The target is a bacterial protein containing a DUF4258 domain.

Target sequence: MTVKVHPHARERMRERGASENQVMKTVETGERFPAKFGRSGFRRNFVFDGVWRGKEYKTKQIEVYGVEEAANFIVISVVVKYF

The site is mostly strand and loop. It includes the acidic pair E68 and E69, the hydrophobic V67, I74 and I76, a stretch from R32 to S40, and N-terminal residues between K4 and R12.

The binder is an antibody Fv with this starting sequence: VH: EVQLVESGGGLVQPGGSLRLSCAASGFTISAFPTNWVRQAPGKGLEWVGEIIRQFGLATTHYAESVKGRFTISRDDSKNSLYLQMNSLKTEDTAVYYCARFPPLSSFVKDPDLSKDPWGQGTTVTVSS VL: DIVMTQTPLSLSVTPGQPASISCKSSQSLLDPDIGNLLNWVLQKPGQSPQRLIYEVSNRDSGVPDRFSGSGSGTDFTLKISRVEAEDVGVYYCMQRLDLRTFGQGTKLEIK

This is the structural model for those sequences.
């Protein structure tokens, strides 16, 4: 299944510090969960050990939300959490 | 050519049942969110329900007005969508369309995604 | 279900004149992830419905730029800057935030 990214989601990736590779890995290997409005969610933690907006964190969690259409998974939202 | 064709409409008494069929050609019906929409005589469009793909499985949703009475199903081997209508009411009288609504992936360049096929409709009349 | 209310329900317009259709929803159509999920659909006489505008203001391919959409939250507007004979039909707003709901439709006719 090919992953495609909605333009809105791509802008959010930049703003929130998610790379395309991290988004792809989250869809491929992340924990699956149903989301609002018939969407599919994927969640995965990544080792970060870095600084985000002036504060240190050990873990970056990426949540990817989307829909399945025409043998594609269409990414419509990317949420990033640091802890 | 991408096409949807409805069939199975007819006259039925209140409380009765009817099964509508929608045959798809030119695209794989299981790959797309597919919908039933109805239009009562002289009225506007009313969404009835959908069948979508979620984690590779079929998931259905319904308008409140039909929930519990109507069931959407799909037969992938026949490339077809069905609407089972039970406990029919006179308010259910309408032309019923099956339709593939434009996806959120309209930015994806695929000939199958450039079309919004609706069927011609099949008429259901519920009266005694 | 989210209720969609259109005004007016009927328009009669002289060719070349503007037209405006209002659509109000019973709750905000703002999706926190992708914005306002409001589409405009046209059903021309004898034809299947076709999407004109998605996500408030984005015209579909082949839709003339005389069609424009605007609004946010619960209030949305479709405008046609210069109505042509080919624009006749019934215009529907449709929300896709929570399932799908059509407005009642606005019938556009030429005077």
């Amino acid at each position: 299944m090919t992953v495609k990214v909605h333009p809105h989601a791509r802008e959010r990736m930049r703003e929130r510090g998610a790379s395309e590779n991290q988004v792809m890995k989250t869809v491929e290997t992340g924990e699956r969960f149903p989301a609002k409005f018939g969407r599919s969610g994927f969640r995965r933690n990544f080792v970060f050990d870095g600084v985000w907006r002036g504060k240190e964190y050990k873990t970056k969690q990426i949540e990817v939300y989307g829909v399945e259409e025409a043998a594609n998974f269409i990414v419509i939202s990317v949420v990033v959490k640091y802890f | 050519e991408v096409q949807l064709v409805e069939s199975g409409g007819g006259l039925v008494q209140p409380g009765g049942s009817l099964r509508l069929s929608c045959a798809a050609s030119g695209f794989t019906i299981s790959a797309f969110p597919t919908n039933w929409v109805r239009q009562a005589p002289g009225k506007g469009l009313e969404w009835v329900g959908e069948i979508i793909r979620q984690f590779g499985l079929a998931t259905t949703h319904y308008a409140e007005s039909v929930k519990g009475r109507f069931t959407i199903s799909r037969d992938d081997s026949k490339n077809s969508l069905y609407l089972q209508m039970n406990s029919l009411k006179t308010e259910d009288t309408a032309v019923y369309y099956c339709a593939r609504f434009p996806p959120l992936s309209s930015f994806v360049k695929d000939p199958d995604l450039s079309k919004d096929p609706w069927g011609q409709g099949t008429t259901v009349t519920v009266s005694s | 279900d989210i209720v969609m209310t259109q005004t007016p329900l009927s328009l009669s317009v002289t060719p070349g004149q503007p037209a405006s259709i209002s659509c109000k929803s019973s709750q905000s159509l703002l999706d926190p992830d992708i914005g306002n999920l409001l589409n405009w659909v046209l059903q021309k006489p004898g034809q299947s419905p076709q999407r004109l505008i998605y996500e408030v203001s984005n015209r579909d391919s082949g839709v003339p730029d005389r069609f424009s959409g605007s609004g946010s939250g619960t209030d949305f507007t479709l405008k046609i800057s210069r109505v042509e004979a080919e624009d006749v039909g019934v215009y529907y707003c449709m929300q896709r935030l929570d399932l799908r709901t059509f407005g009642q439709g606005t019938k556009l006719e030429i005077k």

Numbering is sequential along each chain. Initially, CDR-H2 lies against target E68 and the stretch around P34, CDR-H3 runs from target E69 toward the N-terminus, and the light chain reaches target F37, R39 and I76. All structures and outcomes here are computed predictions, evaluated at the interface, rather than measurements.

## Trial 1: heavy-chain P33R and S105K

Heavy-chain P33R in CDR-H1 and S105K in CDR-H3 are together predicted to be neutral. The arginine only grazes target G38, V67 and E68. The lysine gives up serine's hydrogen bonds to target E69 and its packing against I74, and heavy-chain L104 loses a backbone bond to E69. The contacts do not explain why these losses are tolerated. The starting design remains the incumbent.

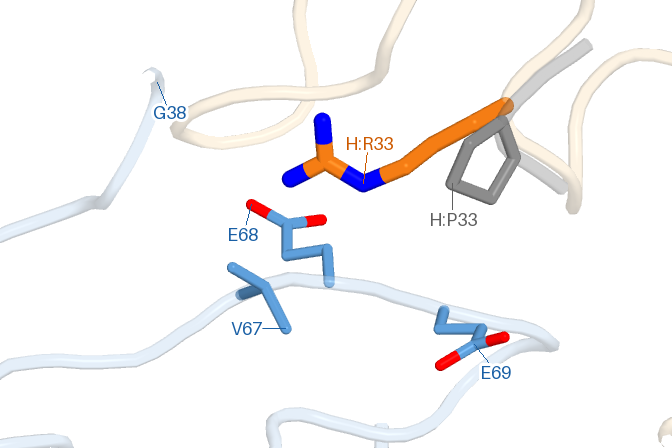
Heavy-chain P33R near target G38, V67, E68 and E69, with the old side chain gray, the new one orange and target residues blue. Each close-up shows one of several predicted models, with close polar atoms joined by dashes; the discussion ignores those that don't recur across predictions.

## Trial 2: heavy-chain F55T and L113Y

With heavy-chain F55T in CDR-H2 and L113Y in CDR-H3, predicted affinity holds about level. Threonine retains packing against target F33, P34 and S40 and adds a backbone hydrogen bond to S40, but loses R32 and F42. Tyrosine rests on target A70, which leucine only brushes, and hydrogen-bonds to N72. Gains and losses may cancel, and neither change is kept.

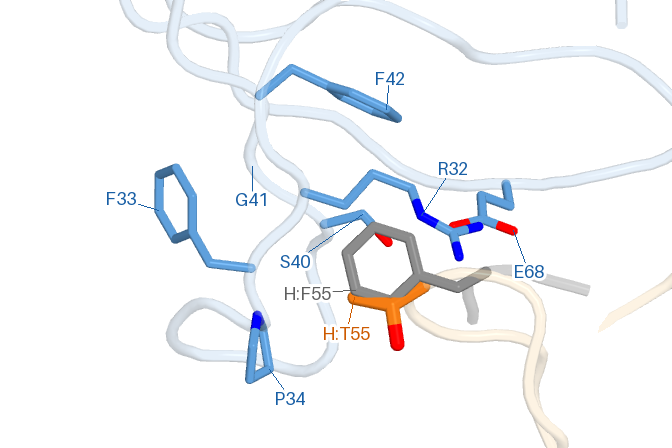
Heavy-chain F55T with target R32, F33, P34, S40 and F42.

## Trial 3: heavy-chain P102L and V108Y

Heavy-chain P102L and V108Y, both in CDR-H3, give a predicted gain. Position 108 trades valine's contact with target K4 for packing and a hydrogen bond at E69, plausibly because tyrosine has the reach and the hydroxyl to meet a carboxylate. Leucine skims E69, where proline has no lasting contact. Their contributions cannot be separated, and both enter the incumbent.

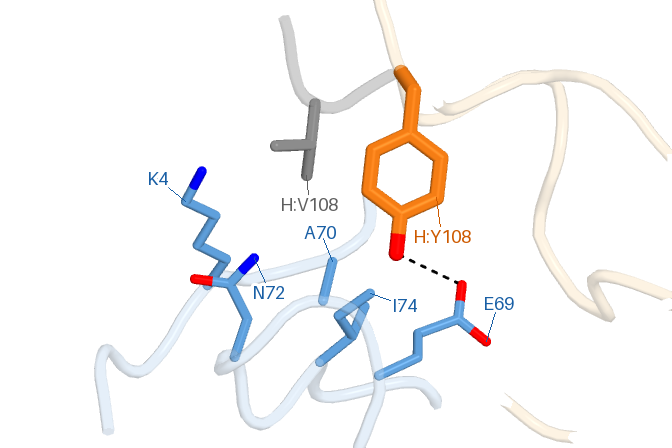
Heavy-chain V108Y with target K4, E69, A70 and I74.

## Trial 4: heavy-chain L104R, light-chain D31S

Combining heavy-chain L104R with light-chain D31S produces a large predicted loss. In the incumbent, the leucine sits on target V67, I74 and I76, and the CDR-L1 aspartate forms a salt bridge with target R39. The variant cannot be placed reliably, so its contacts are unknown. Putting charge on a hydrophobic patch, removing the ion pair, or both could be responsible. The pair is dropped.

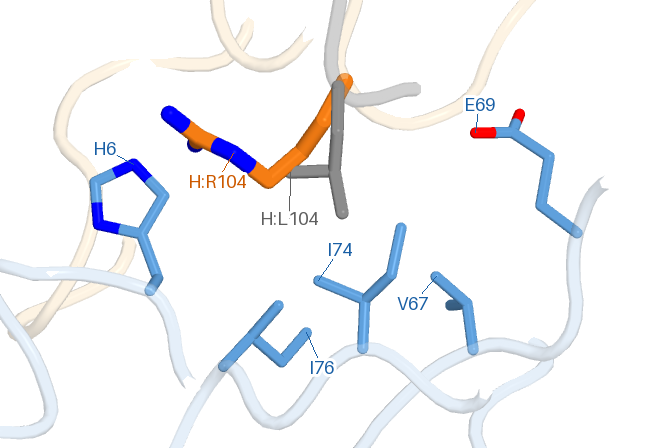
Heavy-chain L104R with target V67, I74 and I76.

## Trial 5: heavy-chain A31D

Heavy-chain A31D in CDR-H1 is predicted to be neutral. The backbone-to-backbone hydrogen bond with target A70 persists, as it needs no particular side chain. Added packing against target A71 brings no clear benefit, and the incumbent stands.

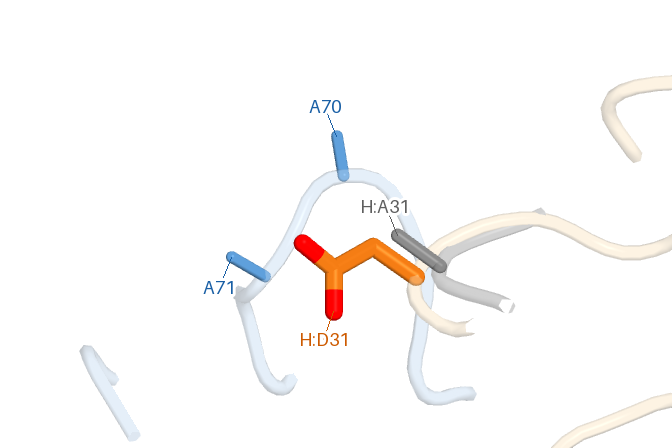
Heavy-chain A31D beside target A70 and A71.

## Trial 6: heavy-chain G56S, light-chain I34M

Heavy-chain G56S with light-chain I34M leaves the prediction essentially unchanged. Serine preserves glycine's backbone hydrogen bond to target E68, and methionine replaces isoleucine as a hydrophobic partner for target I76. Each appears to do its predecessor's job, and neither is retained.

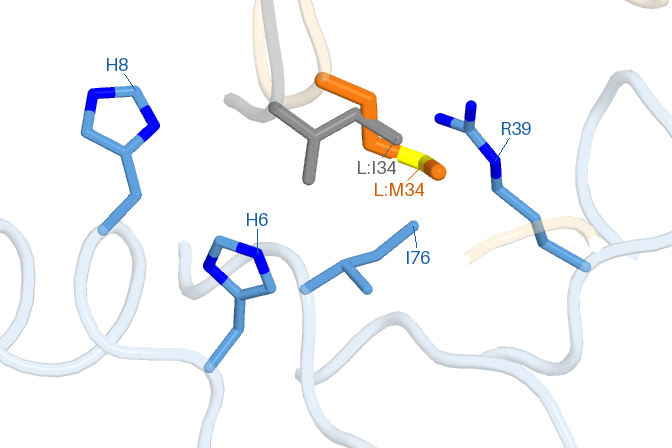
Light-chain I34M with target H6, H8, R39 and I76.

## Trial 7: heavy-chain F55A, light-chain G35R

The variant carrying heavy-chain F55A and light-chain G35R comes out ahead in the prediction. Alanine loses the ring's packing against target S40 and F42 but still touches R32, F33 and P34, and its backbone bonds go to S40 and E68 instead of R32 and E68. Neighboring heavy-chain Q54 gains contact with target P34, while the new arginine finds no consistent partner.

A smaller residue may let CDR-H2 settle more comfortably, but threonine makes the same backbone bonds in a neutral pair, so the cause is uncertain. Both changes carry forward.

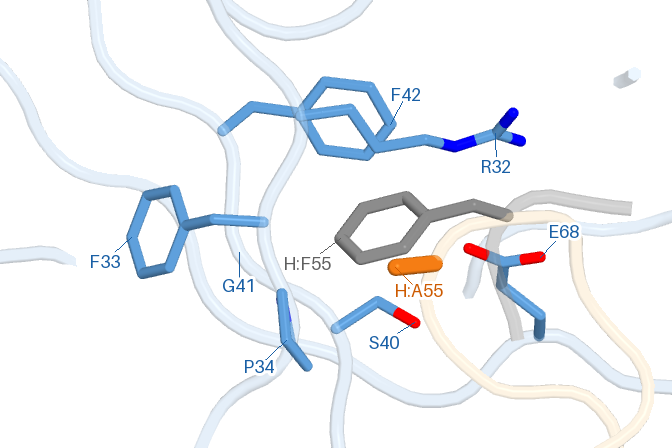
Heavy-chain F55A with target R32, F33, P34, S40, F42 and E68.

## Trial 8: heavy-chain P103R

Heavy-chain P103R in CDR-H3 is predicted to stabilize the complex. Proline simply leans on target E69. Arginine hydrogen-bonds to the backbone of target G38 and E68, lies against V67 and makes a backbone bond to E69, while heavy-chain L104 recovers its own bond to E69. A long side chain tipped with hydrogen-bond donors likely suits the carbonyls of these two target segments. The change joins the incumbent.

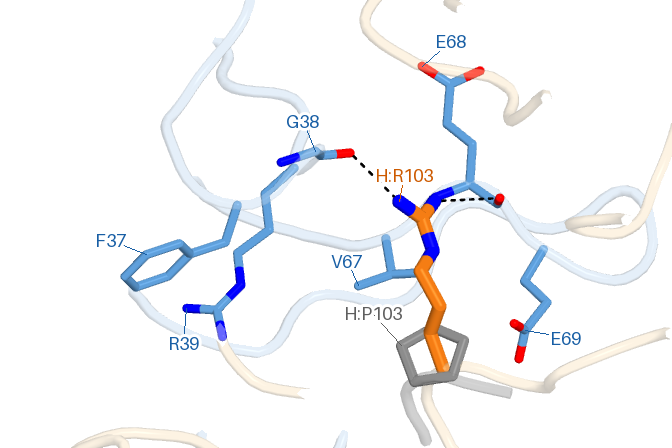
Heavy-chain P103R with target G38, V67, E68 and E69.

## Trial 9: heavy-chain L104W

With heavy-chain L104W, predicted affinity falls. Tryptophan still covers target I74 and I76 and reaches H6, but loses leucine's contact with V67 and the backbone bond to E69. Hydrophobicity alone seems insufficient, as the broad ring probably fits this patch less well. Leucine stays.

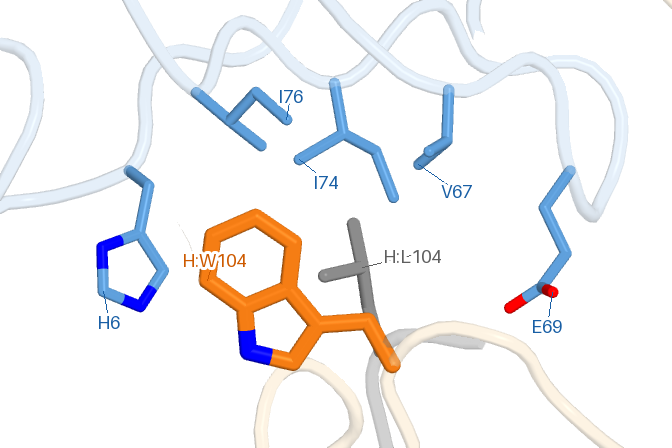
Heavy-chain L104W with target H6, V67, E69, I74 and I76.

## Trial 10: light-chain P32Q and L97I

Light-chain P32Q in CDR-L1 and L97I in CDR-L3 come out about even with the incumbent in the prediction. Glutamine loses proline's backbone hydrogen bond to target H8, and isoleucine meets target F37 more loosely than leucine. These contacts may contribute little, but neither change is adopted.

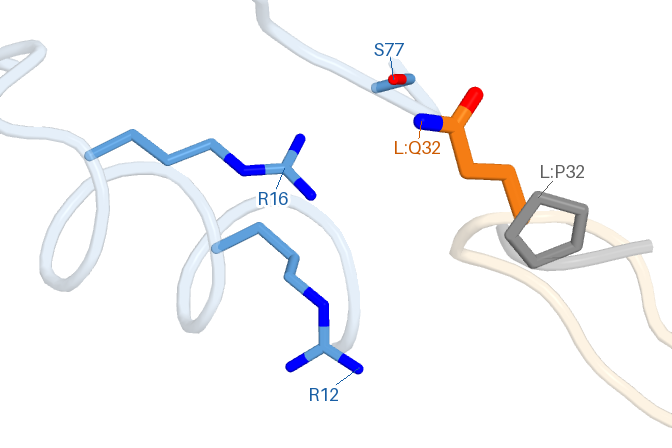
Light-chain P32Q with target R12, R16 and S77.

## Trial 11: heavy-chain I52R and R103Q

Heavy-chain I52R and R103Q are jointly predicted to be deleterious. Position 52 in CDR-H2 touches target G38 with either residue. Glutamine at 103 keeps the contacts with target V67 and E69 but lacks arginine's hydrogen bonds to the G38 and E68 backbone. That loss fits trial 8, although I52R may also contribute. The incumbent is unchanged.

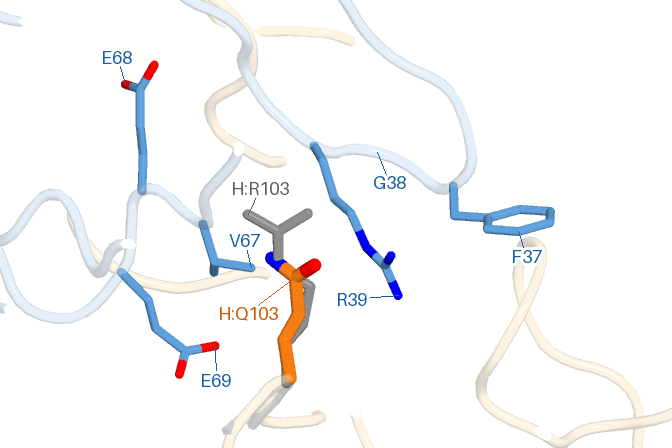
Heavy-chain R103Q with target G38, V67, E68 and E69.

## Trial 12: light-chain D31E and L97H

Light-chain D31E and L97H bring neither a predicted gain nor a loss. Glutamate maintains the salt bridge to target R39, and histidine takes over leucine's packing against target F37. Both positions seem to allow some variation when the interaction survives. The pair is not kept.

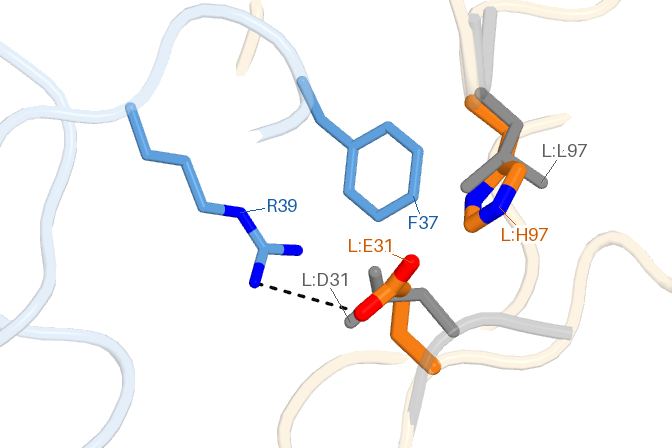
Light-chain D31E and L97H beside target F37 and R39.

## Trial 13: heavy-chain A31F and Y108H

Together, heavy-chain A31F and Y108H are predicted to destabilize the complex. Phenylalanine keeps the backbone bond to target A70 and adds contact with A71, much as aspartate does in trial 5. Histidine still hydrogen-bonds to target E69 but loses tyrosine's packing against E69, A70 and I74. That lost packing is the likelier cause, though it is not tested alone. Both changes are discarded.

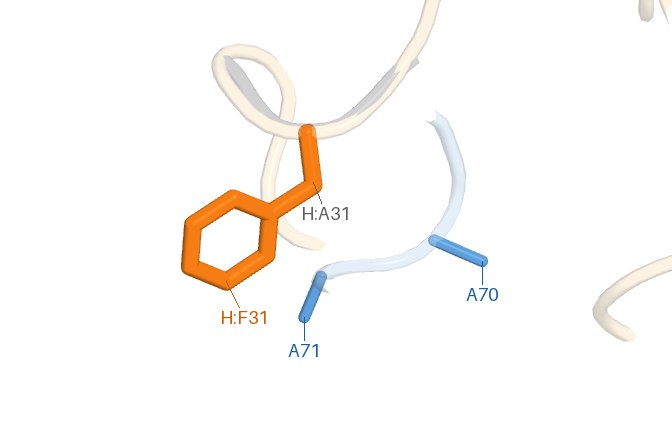
Heavy-chain A31F beside target A70 and A71.

## Trial 14: heavy-chain L102S and F107L

The pairing of heavy-chain L102S and F107L comes out behind in the prediction. Serine replaces packing against target E69 with a hydrogen bond, and heavy-chain R103 gains a salt bridge to E69. However, phenylalanine at 107 spans target K4, H6, P7 and I74, whereas leucine reaches only H6. Backbone bonds to target E69 and H8 also disappear elsewhere. The new polar contacts apparently fail to compensate, and the incumbent stands.

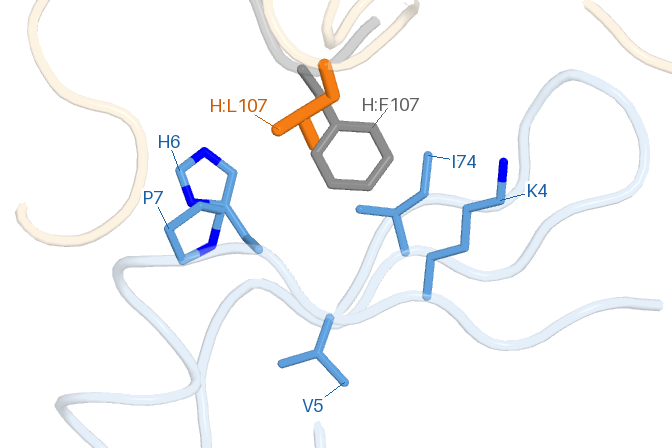
Heavy-chain F107L with target K4, H6, P7 and I74.

## Trial 15: heavy-chain L102K, light-chain P32T

Heavy-chain L102K with light-chain P32T gives a predicted loss. Lysine lies against target E69 as leucine does, without forming a salt bridge. Threonine loses the backbone bond to target H8 and only brushes R12, while light-chain D33 stops packing against target S77. The H8 bond also vanishes in the neutral trial 10, so an unpaired lysine charge or a shifted CDR-L1 may matter more. Neither change is kept.

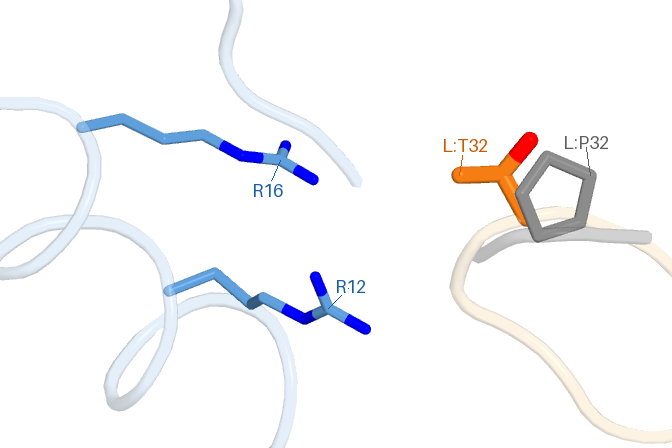
Light-chain P32T near target R12 and R16.

## The resulting design

The best design carries heavy-chain F55A, P102L, P103R and V108Y with light-chain G35R, and shows a large predicted gain over the start.

Final sequence: VH: EVQLVESGGGLVQPGGSLRLSCAASGFTISAFPTNWVRQAPGKGLEWVGEIIRQAGLATTHYAESVKGRFTISRDDSKNSLYLQMNSLKTEDTAVYYCARFLRLSSFYKDPDLSKDPWGQGTTVTVSS VL: DIVMTQTPLSLSVTPGQPASISCKSSQSLLDPDIRNLLNWVLQKPGQSPQRLIYEVSNRDSGVPDRFSGSGSGTDFTLKISRVEAEDVGVYYCMQRLDLRTFGQGTKLEIK

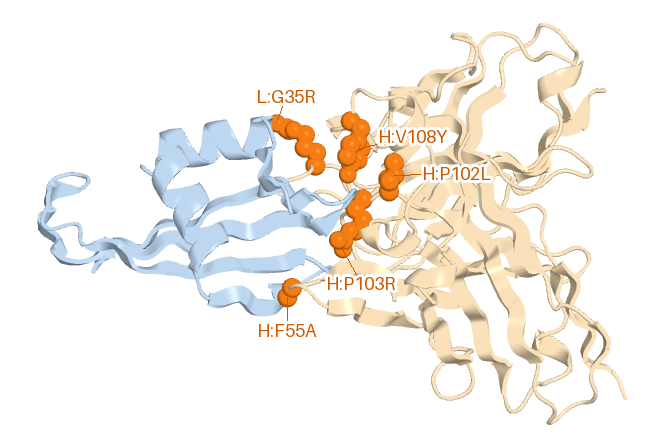
The whole final complex, with the target pale blue, the binder pale orange and side chains that differ from the start as orange spheres.

## What the target wants

The predictions favor a CDR-H3 that combines hydrogen bonds around target E69 with close hydrophobic packing. The clearest evidence is for heavy-chain R103, which reaches the target G38 and E68 backbone, and heavy-chain L104, which fits target V67, I74 and I76. Paired changes also support aromatic heavy-chain F107 and Y108, with leucine at 102.

Around this core, CDR-H2 makes hydrogen bonds involving the backbone, and alanine suffices at heavy-chain 55. Light-chain 31 can pair with target R39 through either acidic residue, and light-chain 34 accepts isoleucine or methionine against target I76.

The predictions disfavor tryptophan at heavy-chain 104. With less certainty, because the changes come in pairs, they also argue against positive charge at heavy-chain 102 or 104, smaller side chains at heavy-chain 103, 107 or 108, and removing the acid opposite target R39.